The starting design is a 74-residue minibinder that lays a short N-terminal strand alongside a strand of its target and rests two helices against the neighbouring sheet and loops. The target is outer membrane protein assembly factor BamE, from Pseudomonadota. Every structure and outcome here is computed, and none is measured in an experiment.

Target sequence: MNKTKLISACCGLALLGGCASFQLGNDFNLTQFASQIRHGVTSQAEVKAWLGSPQSQGVVVDRDGEQLQRWLYYYSQGTLGNMNNARMKTLEVQFDQNGIVRSYNWSGQ

Starting binder sequence: NSDSYGSSSSFSSDLRSQKQVLMMQAQKVLDKIEEILKADGSEEARAEARKMLKDLSEFVRRKLEEFEEMRNNQ

Predicted structure:
């Protein structure tokens, strides 16, 4: 009985070692976005060049009725049963009808 | 390094995206747990799944509390 190897050598769990970990989304370069973003100046093309295609797109309507394009980037990875060590980062960017950044918010690293 | 937040708005940050992604993360973890149980229906696997679900639930609750604190600090 290999007690010290039990986690790595648990029959079903060891064979499913990759299943004990998870990943959501892609590890987009949030640091680059945060360092280069210029509110009211940066274009969709620039954001796409920095981060690639968004993982989710939509339209939101602001308080004034203006339709804004919404891009969402996300990344998460961690280990089942140890979620406090999970990494999670998100970035939402909204563009006006001319494709210029109107607003953004992010969290994580 | 700890979590950080940023926003271009002079108002409180919109935390809806963060909550949406948190729920997507939770769903991903649930899917993985389901895969484990599908491959191994033993009571040992079920006990492990219950521990993972409890851990996930505590994590989600903590993150939601953090989001509420950030909103209330505006």
């Amino acid at each position: 009985m290999n007690k010290t190897k039990l986690i790595s050598a648990c029959c079903g769990l060891a064979l499913l070692g990759g299943c004990a970990s998870f990943q959501l989304g892609n590890d987009f370069n949030l640091t680059q976005f945060a360092s280069q973003i210029r509110h009211g100046v940066t274009s969709q093309a620039e954001v796409k060049a920095w981060l690639g295609s968004p993982q989710s797109q939509g339209v939101v309507v602001d308080r004034d009725g203006e339709q804004l394009q919404r891009w969402l980037y996300y990344y998460s990875q961690g280990t089942l049963g140890n979620m406090n060590n999970a990494r999670m980062k998100t970035l939402e960017v909204q563009f006006d009808q001319n494709g210029i950044v109107r607003s953004y918010n992010w969290s994580g690293q | 390094n700890s979590d950080s937040y940023g926003s271009s708005s002079s108002f409180s940050s919109d935390l809806r995206s963060q909550k949406q992604v948190l729920m997507m993360q939770a769903q991903k973890v649930l899917d993985k747990i389901e895969e484990i149980l599908k491959a191994d229906g033993s009571e040992e696997a079920r006990a492990e799944a219950r521990k993972m679900l409890k851990d996930l639930s505590e994590f989600v609750r903590r993150k939601l509390e953090e989001f509420e604190e950030m909103r209330n600090n505006q």

The binder's N-terminal segment makes backbone hydrogen bonds with target Y104, W106 and G108. Its first helix crosses the sheet, from polar target residues such as E92 and N105 to the more hydrophobic Y74, M88 and F22. Its second helix meets the target loop carrying L80 and M83. Each variant is made from the parent, meaning the best design so far, and all replacements are in the binder.

In the first helix, Q18 hydrogen-bonds to target N105 and touches target S107, while K32 lies against target F22 and L80. What do Q18M and K32Y do together?

Prediction: Computed binding goes down sharply, and the parent stays. The variant cannot be placed reliably on the target. Methionine's lack of glutamine's hydrogen-bonding amide may matter, as may the bulk of tyrosine, but the two effects cannot be separated.

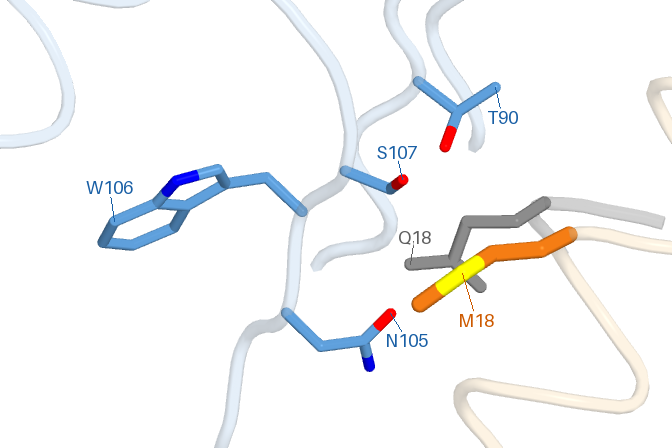
Q18M near target T90, N105, W106 and S107, with the old side chain in gray, the new one in orange and target residues in blue. These views use one predicted model apiece and draw its polar contacts as dashes; the text follows the consensus of the predictions, so the two can differ.

K32 contacts target F22 and L80, and F59 in the second helix rests on target M83. How does a variant with K32I and F59I fare?

Prediction: It is far inferior by the score and is set aside. No dependable bound arrangement emerges. Isoleucine is hydrophobic but shorter than either original residue, so it might fail to reach the target from one or both positions.

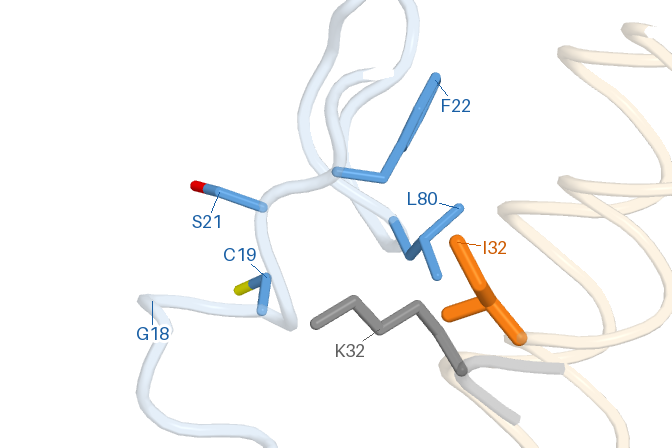
K32I with target G18, C19, S21, F22 and L80.

S4 in the binder's strand hydrogen-bonds to the backbone of target G108, and L56 in the second helix only grazes target M83. What follows from S4F with L56H?

Prediction: The pair is predicted to be very harmful and is dropped. The binder's placement is too uncertain to show new contacts. A large ring could disturb the strand pairing, or histidine could upset packing around the helix.

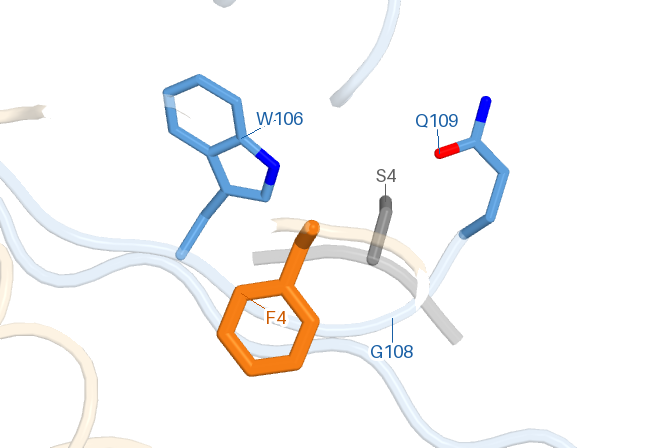
S4F, with the variant laid onto the parent's pose, beside target W106, G108 and Q109.

D3 makes only faint contact with target G108, while S7 hydrogen-bonds to the backbone of target Y104 and touches target N105. What is the effect of D3G and S7G?

Prediction: Computed binding goes up greatly, and this variant becomes the parent. The binder shifts, with G3 pairing with the backbone of target W106 and G7 making no lasting contact. Binder S4, G6 and S8 lose their former backbone pairings. Instead, N1 pairs with target G108, S2 meets target S107 and S4 meets target N105. Glycine's flexibility may let the strand settle into this new register, though this variant cannot assign the gain to either replacement.

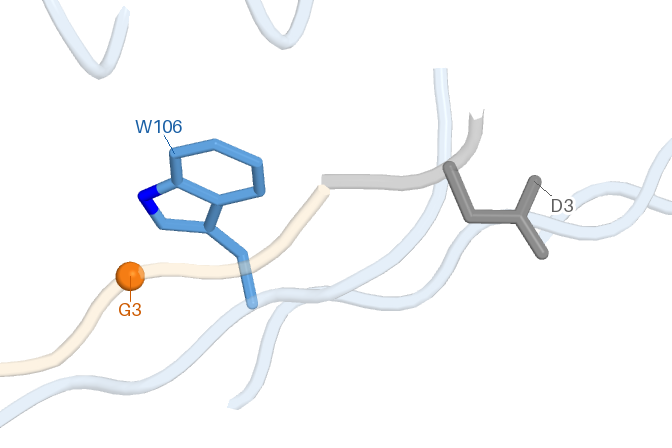
D3G beside target W106, with the old binder laid onto the new pose.

D40, in the loop between the helices, just brushes target I7. What happens with D40P?

Prediction: The replacement is predicted to weaken binding severely and is not kept. P40 has no stable target contact, but the binder moves, S13 gaining a hydrogen bond to target E92 and Q25 losing touch with target F22. Proline restricts the backbone, so it may distort the turn that positions the helices.

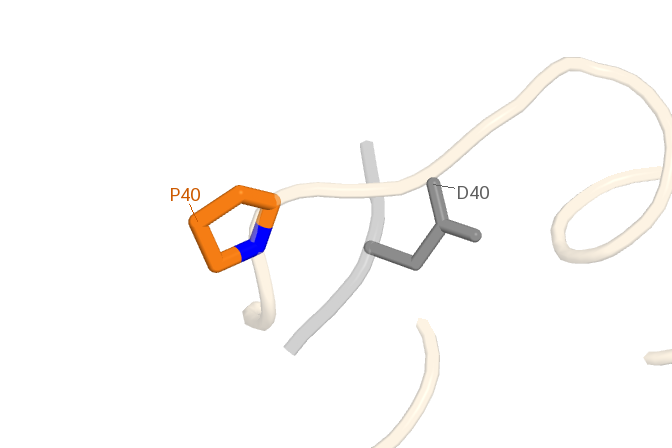
D40P, with the old binder laid onto the new pose and no target residue near enough to draw.

In the current parent, Q18 hydrogen-bonds to target N105. How does Q18W compare?

Prediction: By the score it is much inferior, so glutamine stays. W18 lies against target M88 and S107, and binder D55 adds contact with target N82, but the hydrogen bond is gone. A bulky, largely nonpolar ring probably suits this partly polar spot poorly. That reading also fits the earlier variant containing Q18M.

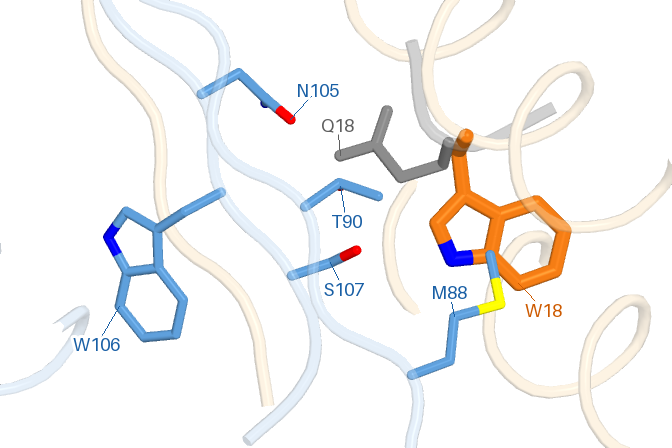
Q18W among target M88, T90, N105, W106 and S107.

Q25 in the first helix touches target F22, S76 and M83 and hydrogen-bonds to that serine. What does Q25I do?

Prediction: It is predicted to strengthen binding and is carried forward. I25 sits against target F22, S76 and M88, and binder K63 also reaches target M88. Because the surroundings are largely hydrophobic, isoleucine's nonpolar packing plausibly outweighs the lost hydrogen bond.

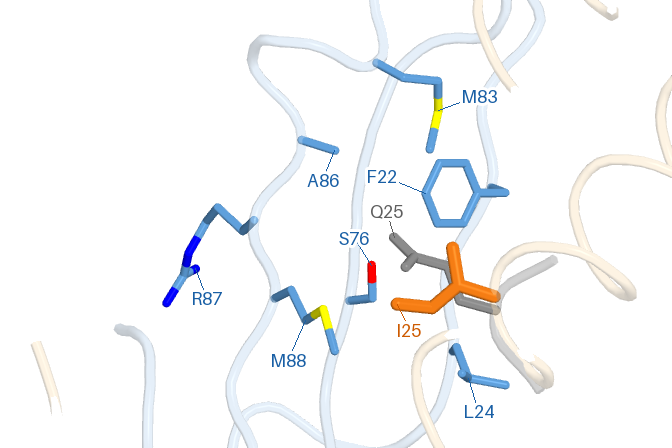
Q25I with target F22, L24, S76, M83, A86, R87 and M88.

N1 touches target W106 and pairs with the backbone of target G108. What comes of N1L?

Prediction: Computed binding is essentially unchanged, and the parent is retained. L1 keeps the backbone pairing and now leans on target Q109. The useful interaction here probably comes from the main chain, which both residues supply.

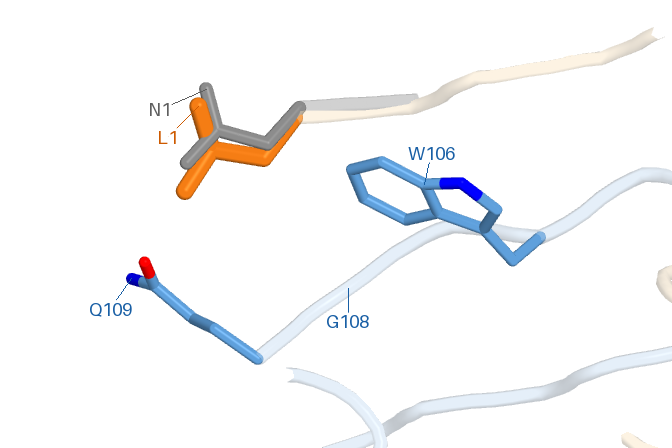
N1L beside target W106, G108 and Q109.

S17 in the first helix sits against target E92 and hydrogen-bonds to both it and target R70. How does S17H fare?

Prediction: The replacement is predicted to be harmless but brings no gain, so serine remains. H17 contacts target L72, E92 and N105 without serine's hydrogen bonds, and binder R62 loses its bond to target N84. The ring's broader packing may roughly offset those losses.

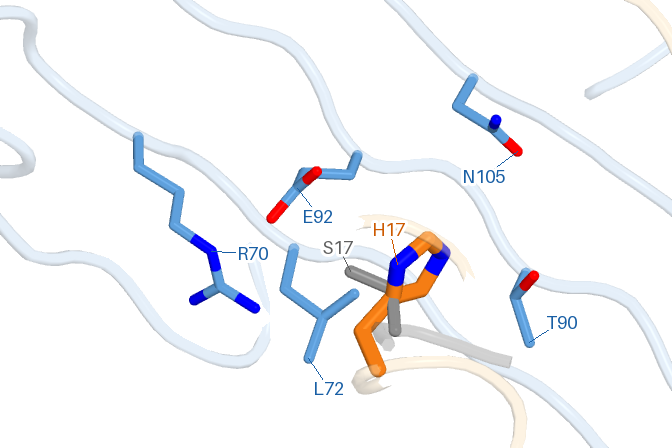
S17H with target R70, L72, T90, E92 and N105.

R62 in the second helix lies against target N84 and hydrogen-bonds to it. What is the effect of R62T?

Prediction: The variant is about level with the parent by the score and is not adopted. The shorter T62 has no persistent contact with the target. Arginine's bond may be worth little because water can satisfy the same polar groups.

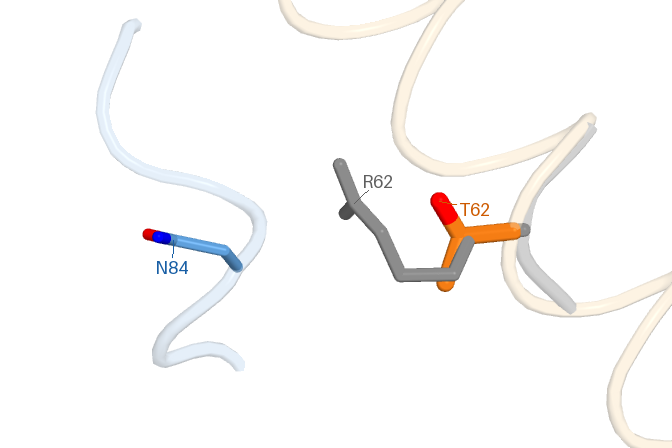
R62T near target N84.

D55, in the second helix, touches target G81 and M83 and hydrogen-bonds to the backbone of target N82 and M83. What happens with D55S?

Prediction: Computed binding hardly moves, and aspartate stays. S55 still touches target M83 and bonds to its backbone. Elsewhere, binder L22 gains contact with target M88 while binder K32 loses target L80. A small hydroxyl appears sufficient to hold this part of the loop.

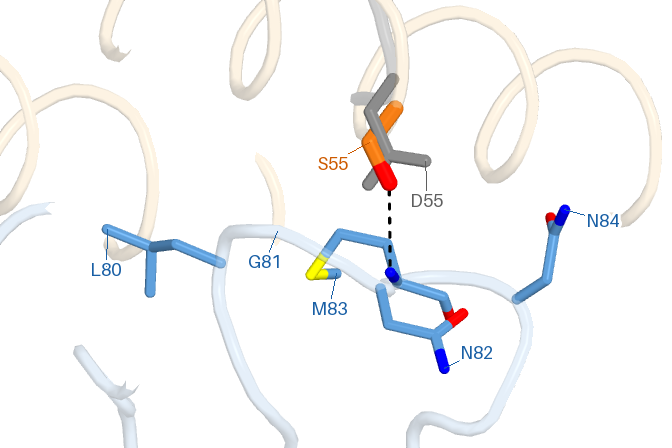
D55S with target L80, G81, N82, M83 and N84.

S8, at the start of the first helix, hydrogen-bonds through its backbone to target R63. What does S8E do?

Prediction: It is predicted to be neutral, leaving the parent in place. E8 loses that bond and only skims target D64, which suggests that this position contributes little in the current arrangement.

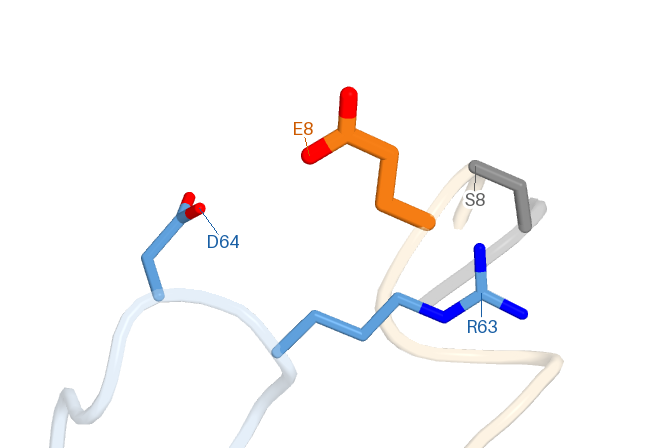
S8E beside target R63 and D64.

S10 lightly touches target Q94 and S103, and K32 rests on target F22 and L80. What follows from S10Y with K32R?

Prediction: Together they leave computed binding about where it was, and neither is kept. Y10 settles against target S103, while R32 retains target L80 and hydrogen-bonds to the backbone of target S21. Arginine may be tolerated because it is long, flexible and charged like lysine, although position 32 has changed only alongside other positions.

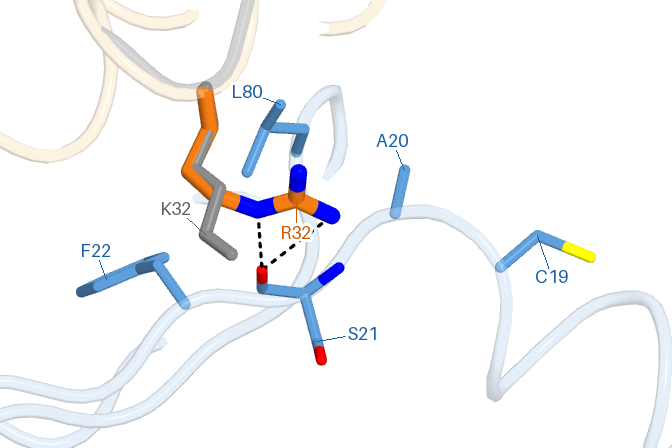
K32R with target C19, A20, S21, F22 and L80.

G3 pairs with the backbone of target W106. How does G3D, which restores the starting residue, compare with the parent?

Prediction: The two are comparable by the score, and glycine is retained. The binder shifts, D3 finds no steady partner, and N1, S2 and S4 lose their respective contacts with target G108, S107 and N105. The contacts do not explain why this costs so little. The result hints that S7G, still present, matters more than D3G to their joint gain.

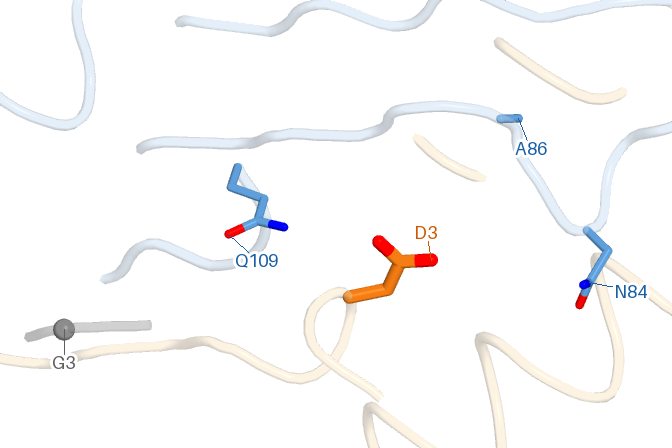
G3D with target N84, A86 and Q109, the old binder laid onto the new pose.

S17 hydrogen-bonds to target R70 and E92, while V29, further along the first helix, nestles against target F22, L80 and M83. What do S17Q and V29N do together?

Prediction: They are predicted to weaken binding and are discarded. The binder moves, and neither new residue holds a contact. Binder Q18 also loses its bond to target N105, and binder K28 and K32 leave target F22 and L80, respectively. A polar amide facing a hydrophobic patch is a plausible cause, especially as position 17 tolerates histidine, but S17Q may contribute too.

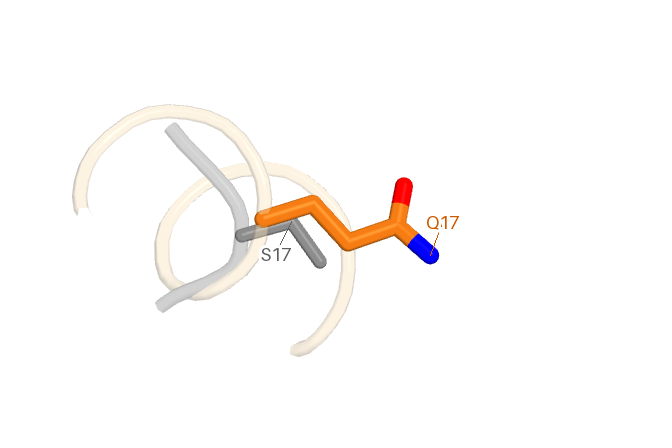
S17Q, with the old binder laid onto the new pose and no target residue within drawing distance.

D14, in the first helix, has no consistent contact with the target. What is the effect of D14F?

Prediction: The replacement is predicted to be helpful, and the variant becomes the parent. F14 lies across target T90, N105, W106 and S107. Binder Y5 gains contact with target R102, and binder S10 hydrogen-bonds to target N105. Meanwhile, Q18 gives up its bond to target N105, and S17 packs less closely with target E92. The aromatic ring probably covers sheet surface that the short, charged aspartate leaves unused.

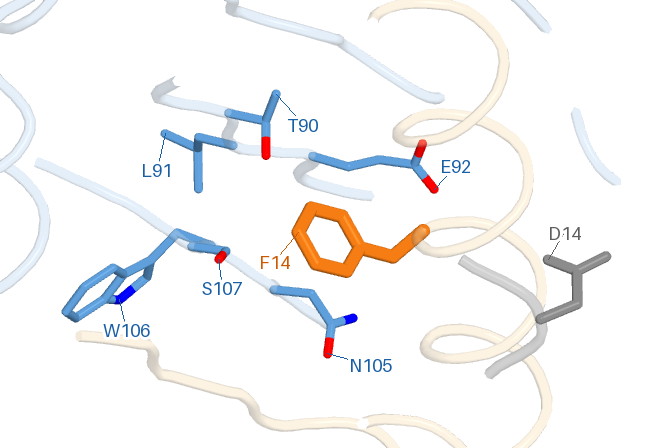
D14F with target T90, L91, E92, N105, W106 and S107, the old binder laid onto the new pose.

The best design of the series carries D3G, S7G, D14F and Q25I. It is far superior to the starting design by the score, and its interface is modelled with confidence.

Final binder sequence: NSGSYGGSSSFSSFLRSQKQVLMMIAQKVLDKIEEILKADGSEEARAEARKMLKDLSEFVRRKLEEFEEMRNNQ

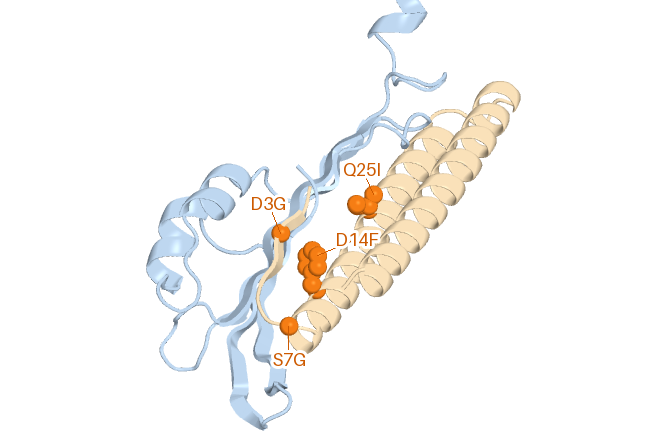
The whole final complex, with the target in pale blue, the binder in pale orange and side chains that differ from the start as orange spheres.

Against BamE, the predictions favor a first helix that presents a hydrophobic face to the sheet. That means an aromatic ring at binder position 14, over target T90 and N105 to S107, and a branched nonpolar residue at 25, beside target F22 and M88. Binder V21, M24 and V29 extend this face, and binder M52 and F59 cover target L80 and M83, though none of these is varied alone. The predictions also favor glycines near the N terminus, with a strand that pairs along target Y104 to G108, although the glycine at 3 appears dispensable.

Among the binder's polar positions, glutamine is favored at 18, where it finally hydrogen-bonds to target T90. Serine or histidine serves at 17, aspartate or serine at 55, and lysine or arginine at 32, while positions 1, 8, 10 and 62 tolerate the replacements tried. The clearest things to avoid are tryptophan at 18 and proline at 40. Evidence from paired replacements also suggests caution with a polar residue at 29, tyrosine or isoleucine at 32, a smaller side chain at 59, and a ring at 4 combined with histidine at 56.